# Designing a nanobody against the ACT domain-containing protein from Hymenolepididae

Target, ACT domain-containing protein: MAKYLELLIKSDTRFEIIGDVTMGLVCFRIKDSNDLTKRLHKRLENDGRIHLVTASVKMPEGEEIFFIRIAIVHIFTDEAICEYAFKVIVDVTNELTVGQ

Starting nanobody, numbered sequentially along the chain: EVQLVESGGGLVQPGGSLRLSCVGSGRMSDILNMGWYRQAPGQEPEFLARIIRGDFIIYADSVKGRFTISRDLAKSTVYLQMDYLKPEDTAVYYCNAFDASTEEHAWGQGTQVTVSS

The two are predicted to dock like this:
């Protein structure tokens, strides 16, 4: 379930996975950009179709990595839910970059 | 190893249509999704459409309603039907596939689409 969502996110070259996927949790950001990731999260909140939380981790060199967390809480395996979440993330990311 | 070859590009008048093909070869059994991107000179690549295992489709807003992605599993081929073409659609069009087992992308060499009077 989380592995399927991880693979979906990896399949879009704009994103990167943060850490290892375990126990239904997938963490990702827009590659190399805390700013774009923060803007993505803000737009996802305004969009309202899905609600995701965020976190940061400090790297050994002192750099802070800001990322979005997706928790798959259902015990049923449902690829359609993963595909829907991915679609919303992609749709909103496309909106973020359309004016650029 | 997955290899992709695009075809079907060419010169077309504004308002016209083209159908691009992307033929995959090699080990295709673990391909999670296939899609289309385009790149005009001096610009970043632009995502257009993606078809995911289970026939779930995502379109970029810029082409929604004008472009249609489809596939023929027996031929390992993905198509992009492009209707109502505009000069702004002029670009090199690339096919992409994501292999779930290797977690790697495969790209074609691209096919040129030119829309002009």
């Amino acid at each position: 379930m989380a592995k399927y969502l991880e693979l979906l996110i990896k399949s879009d070259t704009r994103f990167e996975i943060i850490g290892d996927v375990t126990m239904g949790l997938v963490c990702f950001r827009i590659k190399d950009s805390n700013d774009l990731t923060k803007r993505l999260h803000k737009r996802l909140e305004n969009d309202g179709r899905i609600h995701l939380v965020t976190a940061s981790v400090k790297m050994p060199e002192g750099e802070e990595i800001f990322f979005i967390r997706i928790a798959i809480v259902h015990i049923f395996t449902d690829e359609a839910i993963c595909e829907y979440a991915f679609k919303v993330i992609v749709d909103v990311t496309n909106e973020l970059t359309v004016g650029q | 190893e997955v290899q992709l070859v695009e075809s079907g590009g060419g010169l077309v008048q504004p308002g016209g249509s083209l159908r691009l093909s992307c033929v995959g070869s090699g080990r295709m059994s673990d391909i999670l999704n296939m899609g289309w991107y385009r790149q005009a000179p001096g610009q970043e690549p632009e995502f257009l459409a993606r078809i995911i295992r289970g026939d779930f489709i995502i379109y970029a807003d810029s082409v929604k309603g004008r472009f249609t992605i489809s596939r023929d599993l027996a031929k390992s081929t993905v198509y992009l039907q492009m209707d109502y073409l505009k000069p702004e659609d002029t670009a090199v069009y690339y096919c992409n596939a994501f292999d779930a087992s290797t977690e790697e992308h495969a790209w074609g060499q691209g096919t040129q689409v030119t829309v002009s009077s």

Every structure and every effect on binding described here was computed by a structure prediction model scoring the interface; nothing was measured.

## CDR2: positions 50, 53 and 56

The first variant carried R50F, R53L and F56I, all in CDR2. Predicted binding to the target under these substitutions was impaired, and the starting design remained the parent. There, the binder's R50 formed a salt bridge with target D12 and packed against F86, R53 made slight contact with Y4 and E83, and F56 lay against E83 and K87. The variant gave no trustworthy pose, so its new contacts cannot be read. Losing two positive charges close to acidic D12 and E83 probably hurt, but the three substitutions were not separated.

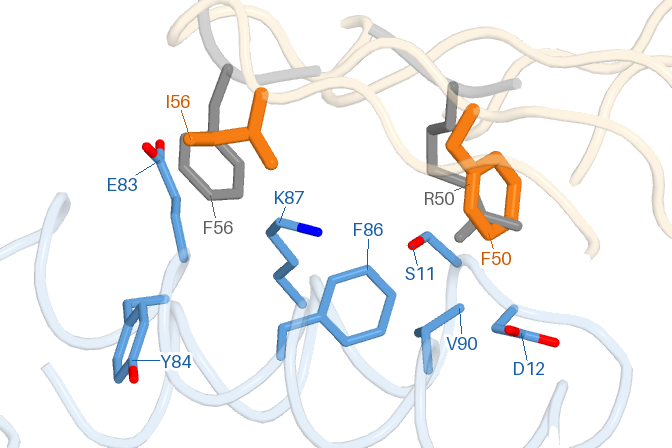
Close-up of R50F and F56I, with old side chains in gray, new ones in orange and target residues S11, D12, E83, Y84, F86, K87 and V90 in blue. These views use one predicted model apiece and draw its polar contacts as dashes; the text follows the consensus of the predictions, so the two can differ.

## CDR1: positions 29 and 32

The next variant combined S29D and L32I in CDR1. Binding-wise, it was predicted to be improved, and it became the parent. Position 29 had no steady target contact before or after, so the contacts offer no explanation for D29. At position 32, isoleucine kept leucine's place against target Y4, L7 and L8, a greasy patch that suits either side chain. Elsewhere, F56 gained Y84, and I57 gained a backbone hydrogen bond to K87, while I52 exchanged L8 for E83. The gain belongs to the pair.

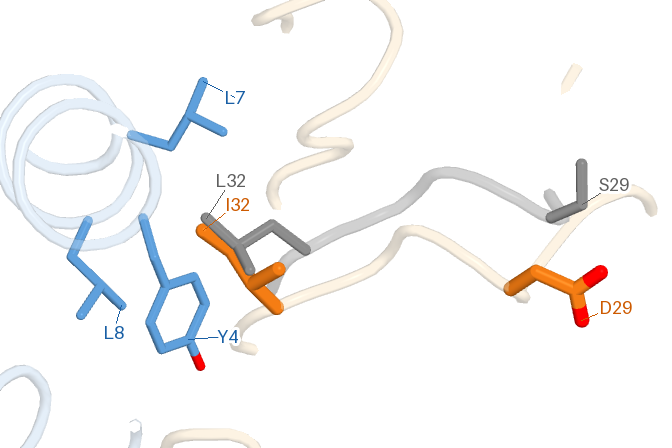
Close-up of S29D and L32I beside target residues Y4, L7 and L8.

## The CDR2 turn: positions 52 to 56

I52L, G54M and D55G were then introduced together. The logged prediction was a binder likely tighter than the parent, and the variant took over that role. L52 kept I52's contacts with target E83 and F86. G54 had offered only a backbone hydrogen bond to E83; M54 retained it and also packed against E79, A80 and E83. D55 had touched nothing steadily, and G55 only grazed E83. R53 gained a backbone hydrogen bond to E83. The extra contact surface of methionine is a likely contributor, though the three substitutions were not tested apart.

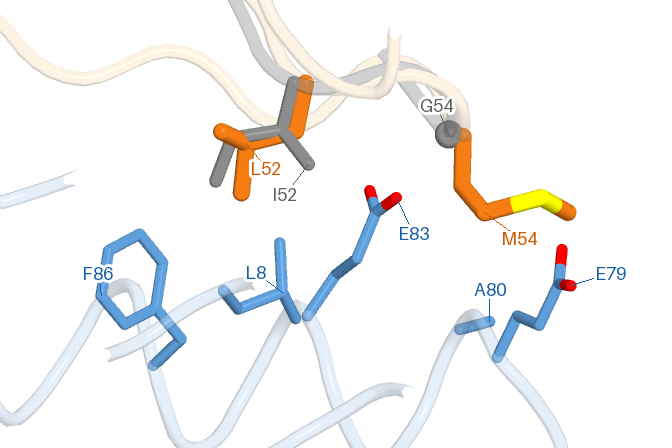
Close-up of I52L and G54M with target residues L8, E79, A80, E83 and F86.

R53K and F56I came next. The predicted affinity class was unaltered, and the parent was kept. K53 preserved the backbone hydrogen bond to target E83 while adding a salt bridge to E79 and packing on Y4. I56 held on to E83 and K87 but gave up the contacts F56 had made with A80 and Y84. The lysine's new charge pairing may have offset the smaller side chain at 56.

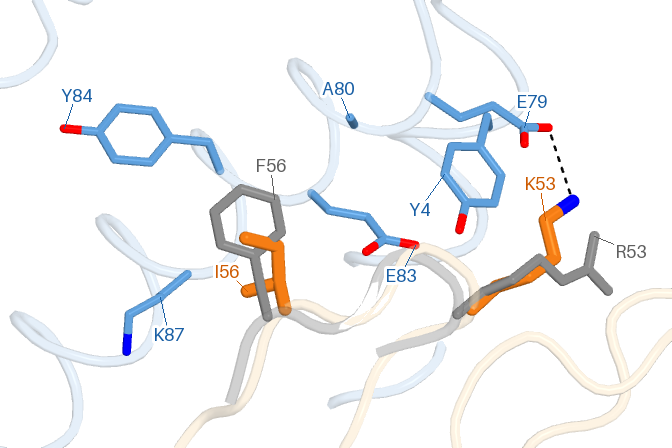
Close-up of R53K and F56I with target residues Y4, E79, A80, E83, Y84 and K87.

## The centre of CDR2 and its neighbours

The following variant paired L52R in CDR2 with F98I in CDR3. Upon these substitutions, the complex with the target was predicted to form far less readily, and the parent stood. In the parent, L52 packed on target E83 and F86, and F98 on K10 and S11. The model could not place the variant with confidence, so the replacement contacts are unknown. A charged arginine is probably a poor substitute for leucine beside F86, but F98I may share the blame.

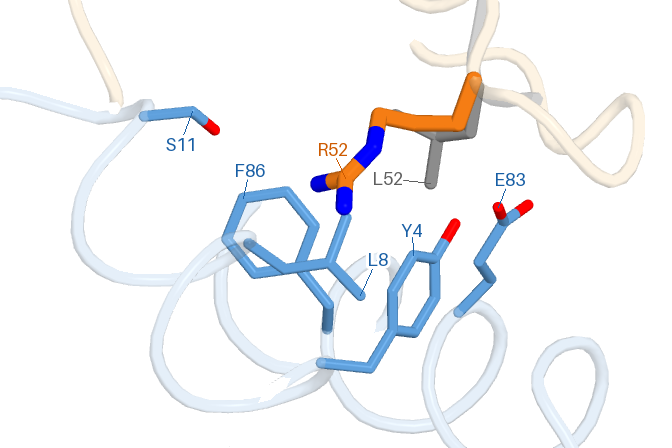
Close-up of L52R, laid onto the earlier design's pose, with target residues Y4, L8, S11, E83 and F86.

N33A in CDR1 was tried with F56V in CDR2. Predicted binding to the target under this pair was preserved, and the parent was retained. A33 lost the hydrogen bond that N33 had made to target S11. V56 kept its packing on E83 and K87 and gained a backbone hydrogen bond to E83, but no longer reached A80 or Y84. L52 added contact with L8, and E103 with K10. These small gains may have balanced the losses.

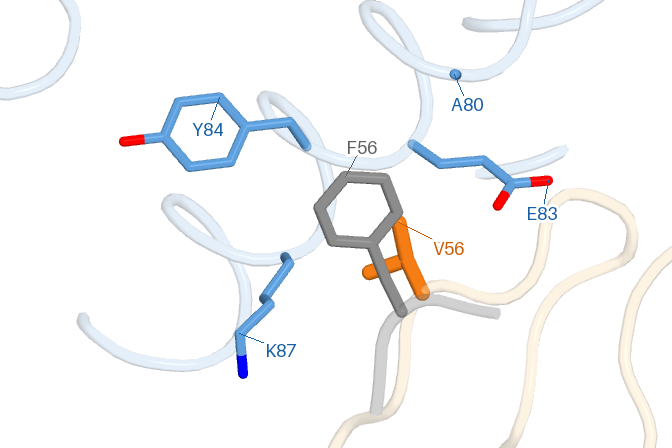
Close-up of F56V with target residues A80, E83, Y84 and K87.

Another variant put three aromatics into CDR2: L52F, G55Y and F56W. Binding-wise, it was predicted to be severely impaired, and the parent was unchanged. Yet F52 still packed on target E83 and F86, Y55 still grazed E83, and W56 held E83, Y84 and K87 while its side chain hydrogen-bonded to the backbone of A80. F47 even gained contact with Q100. The contacts do not explain the large loss; crowding from the added bulk is a possible cause.

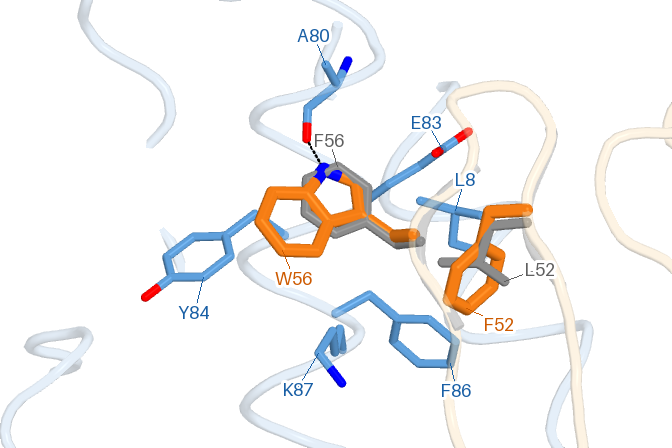
Close-up of L52F and F56W with target residues L8, A80, E83, Y84, F86 and K87.

I32Y, L52W and G55S were the next combination. The logged prediction was a binder likely looser than the parent, which therefore stayed in place. Y32 kept Y4, L7 and L8, but W52 left target E83 for D12 and S11, hydrogen-bonding to the latter while still packing on F86. S55 lost its slight touch on E83. The whole pose shifted: R53 lost its backbone hydrogen bond to E83, M54 lost E79 and A80, and E103 came near the like-charged E6. The larger aromatic side chains probably prompted the shift, though neither was isolated.

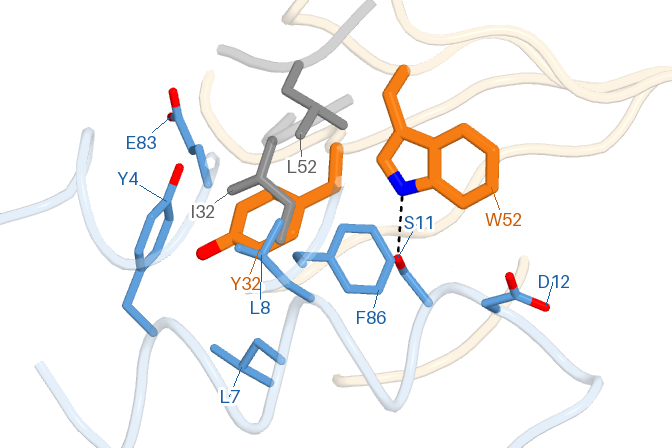
Close-up of I32Y and L52W with target residues Y4, L7, L8, S11, D12, E83 and F86.

L52M and I58Y, both in CDR2, followed. The predicted affinity class was badly compromised, and the parent was kept. M52 preserved the packing on target E83 and F86. I58 had packed on F86, K87 and V90, whereas Y58 retained only V90, and the neighboring I57 lost its backbone hydrogen bond to K87. Tyrosine's larger, more polar side chain probably fits this site less well than isoleucine, although L52M was never tested alone.

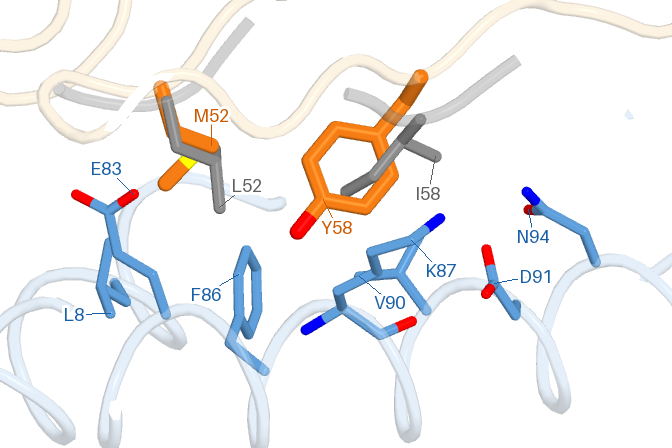
Close-up of L52M and I58Y with target residues L8, E83, F86, K87, V90, D91 and N94.

The next pair was N33L and F56V. Upon these substitutions, the complex with the target was predicted to form as readily as before, and the parent was again retained. L33 only brushed target S11, where N33 had hydrogen-bonded. V56 again packed on E83 and K87, with a backbone hydrogen bond to E83, while L52 lost F86. As with N33A, a nonpolar residue at 33 was tolerated alongside F56V, so the hydrogen bond to S11 is probably not essential in that setting.

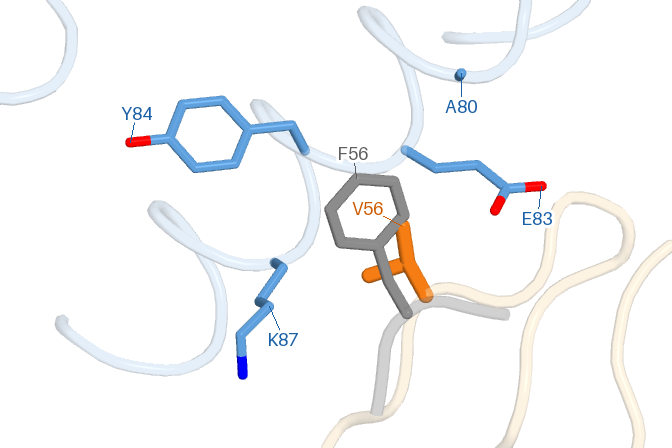
Close-up of F56V, here paired with N33L, with target residues A80, E83, Y84 and K87.

## Position 58 and its partners in CDR1 and CDR3

I58Q in CDR2 was combined with E103D in CDR3. Predicted binding to the target under this pair was strongly impaired, leaving the parent as it was. Q58 kept F86 and V90 but lost K87. E103 had bridged target K3 and K10 and packed on L7; D103 bridged only K10. I57 also lost its backbone hydrogen bond to K87. A new salt bridge from R50 to D12 did not make up the difference. Aspartate's shorter side chain likely accounts for the lost reach to K3, but the overall penalty cannot be divided.

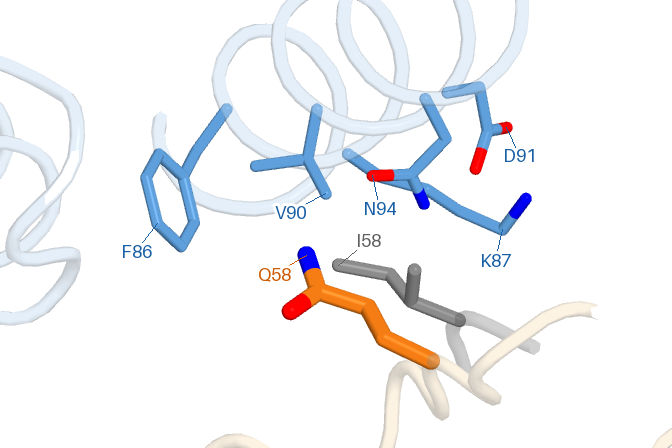
Close-up of I58Q with target residues F86, K87, V90, D91 and N94.

G55S, I58W and F98G then changed CDR2 and CDR3 together. Binding-wise, the variant was predicted to be severely impaired, and the parent remained. Before, G55 grazed target E83, I58 packed on F86, K87 and V90, and F98 packed on K10 and S11. No dependable pose emerged afterward. F98G removed an entire aromatic side chain from the interface, which probably mattered, but the bulk of W58 could have contributed too.

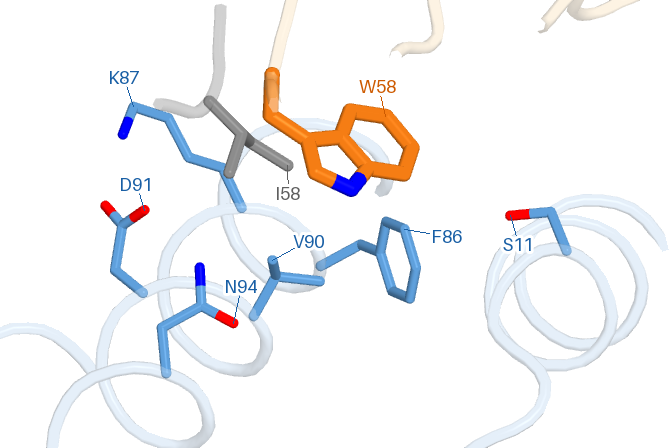
Close-up of I58W with target residues S11, F86, K87, V90, D91 and N94.

N33P and L52A formed the next variant. The logged prediction was a binder likely much looser than the parent, which was not replaced. P33 packed on target S11 but lost the hydrogen bond N33 had made. A52 kept E83 and lost F86, while R50 gained a salt bridge to D12. Alanine is probably too small to replace leucine's packing, though proline's rigidity may also have played a part.

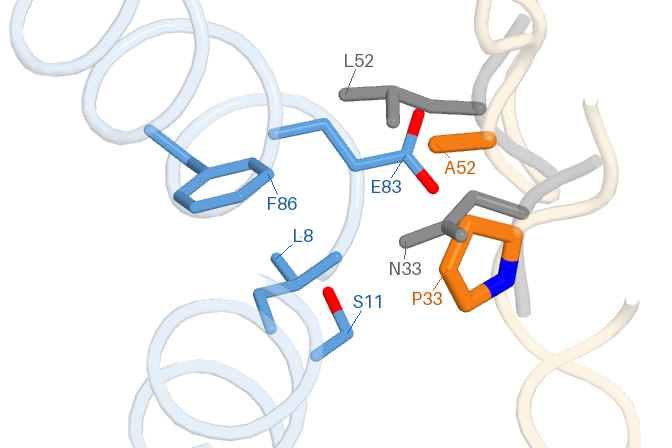
Close-up of N33P and L52A with target residues L8, S11, E83 and F86.

## Basic positions 53 and 105, with F98 beside them

R53K returned, now with H105R in CDR3. The predicted affinity class was improved, and this variant became the parent. K53 again joined a salt bridge to target E79 and packing on Y4 to its backbone hydrogen bond with E83. R105 kept H105's hydrogen bond to the backbone of S11 but lost its packing there, and F47 gained contact with Q100. The E79 salt bridge likely helped. R53K had been neutral beside F56I, so the retained F56 or the new R105 may also matter.

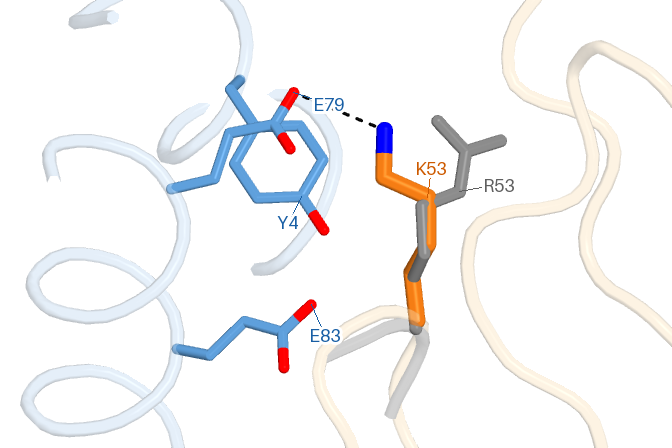
Close-up of R53K with target residues Y4, E79 and E83.

F98W and R105Y were then made in CDR3. Upon these substitutions, the complex with the target was predicted to form less readily, and the parent was kept. W98 still packed on target K10 and S11 and added a hydrogen bond to the backbone of L7. Y105 kept the hydrogen bond to the backbone of S11 and packed on that residue as well. K53 lost Y4, but the contacts as a whole do not account for the result.

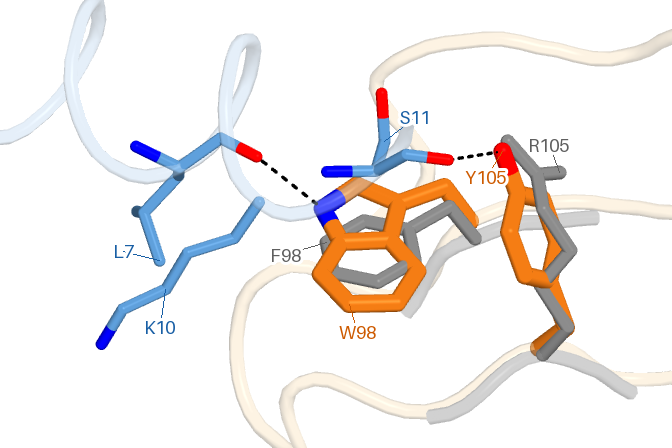
Close-up of F98W and R105Y with target residues L7, K10 and S11.

I32L and Y59H came next. Predicted binding to the target under this pair was impaired, so the parent held. L32 made the same contacts with target Y4, L7 and L8 as I32, and H59 grazed N94 just as Y59 had. R50 gained a hydrogen bond to Q100, but K53 lost Y4 and A100 lost L7. Nothing at the two substituted positions explains the decline.

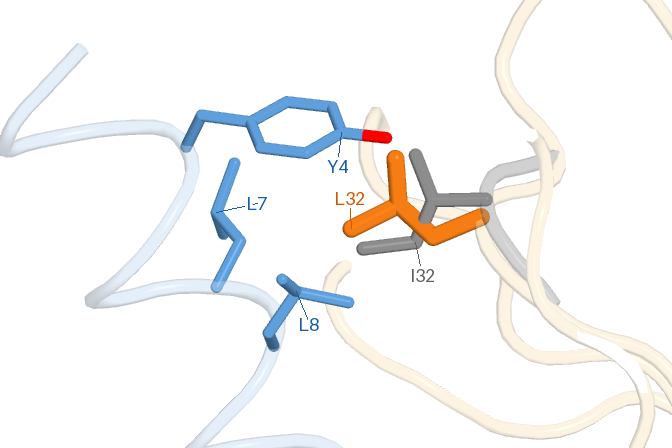
Close-up of I32L with target residues Y4, L7 and L8.

F98Y was paired with R105Y. Binding-wise, this variant was predicted to be severely impaired, and the parent was not displaced. Y98 exchanged target K10 and S11 for L7. Y105 only brushed L7 and S11, losing the hydrogen bond R105 had made. I32 lost Y4, L7 and L8 altogether, despite a new hydrogen bond from N33 to Y4. The loss of that nonpolar CDR1 packing probably contributed.

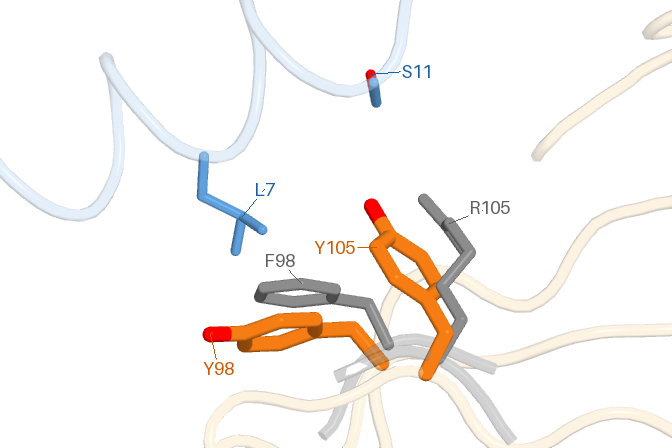
Close-up of F98Y and R105Y, with the old binder laid onto the new pose, and target residues L7 and S11.

## What this target wants from a binder

The best design overall carries S29D, L32I, I52L, R53K, G54M, D55G and H105R. It was predicted to bind far better than the starting design, with moderate confidence in its interface.

Final nanobody: EVQLVESGGGLVQPGGSLRLSCVGSGRMDDIINMGWYRQAPGQEPEFLARILKMGFIIYADSVKGRFTISRDLAKSTVYLQMDYLKPEDTAVYYCNAFDASTEERAWGQGTQVTVSS

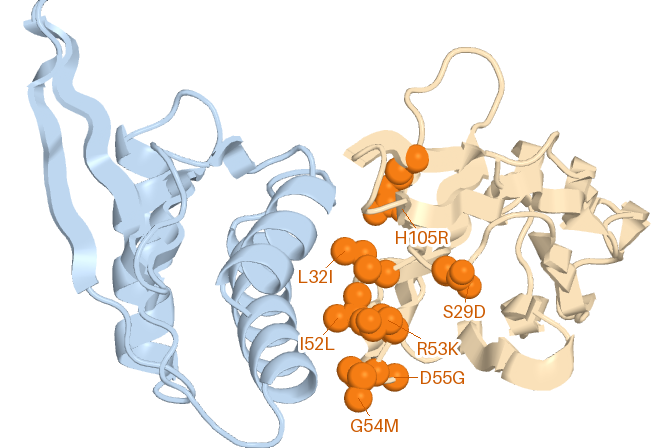
The whole final complex, with the target in pale blue, the binder in pale orange and side chains that differ from the start as orange spheres.

The predictions favor compact, nonpolar side chains at the centre of the interface. I32 meets target Y4, L7 and L8; L52 meets E83 and F86; I58 meets K87 and V90. Arginine, phenylalanine, tryptophan, methionine and alanine at 52 all appeared in losing variants, as did tyrosine, glutamine and tryptophan at 58. Each had partners, so the pattern is suggestive rather than proven.

Around that centre, charge should complement the target. K53 pairs with E79, and E103 with K10; shortening E103 to aspartate was part of a large predicted loss. R105 hydrogen-bonds to the backbone of S11, and both variants with tyrosine there fared worse, each with F98 changed as well. M54 adds packing on E79, A80 and E83.

F98 is best left alone: isoleucine, glycine, tryptophan and tyrosine all coincided with losses. Position 56 is more forgiving, since isoleucine or valine could be neutral in the right company. So is 33, where alanine and leucine were neutral alongside F56V, but proline appeared in a poor variant.

The main things to avoid are extra aromatic bulk in CDR2, charge at 52 and the loss of basic side chains facing the target's acidic residues. D29 touches nothing steadily, so its value remains unexplained.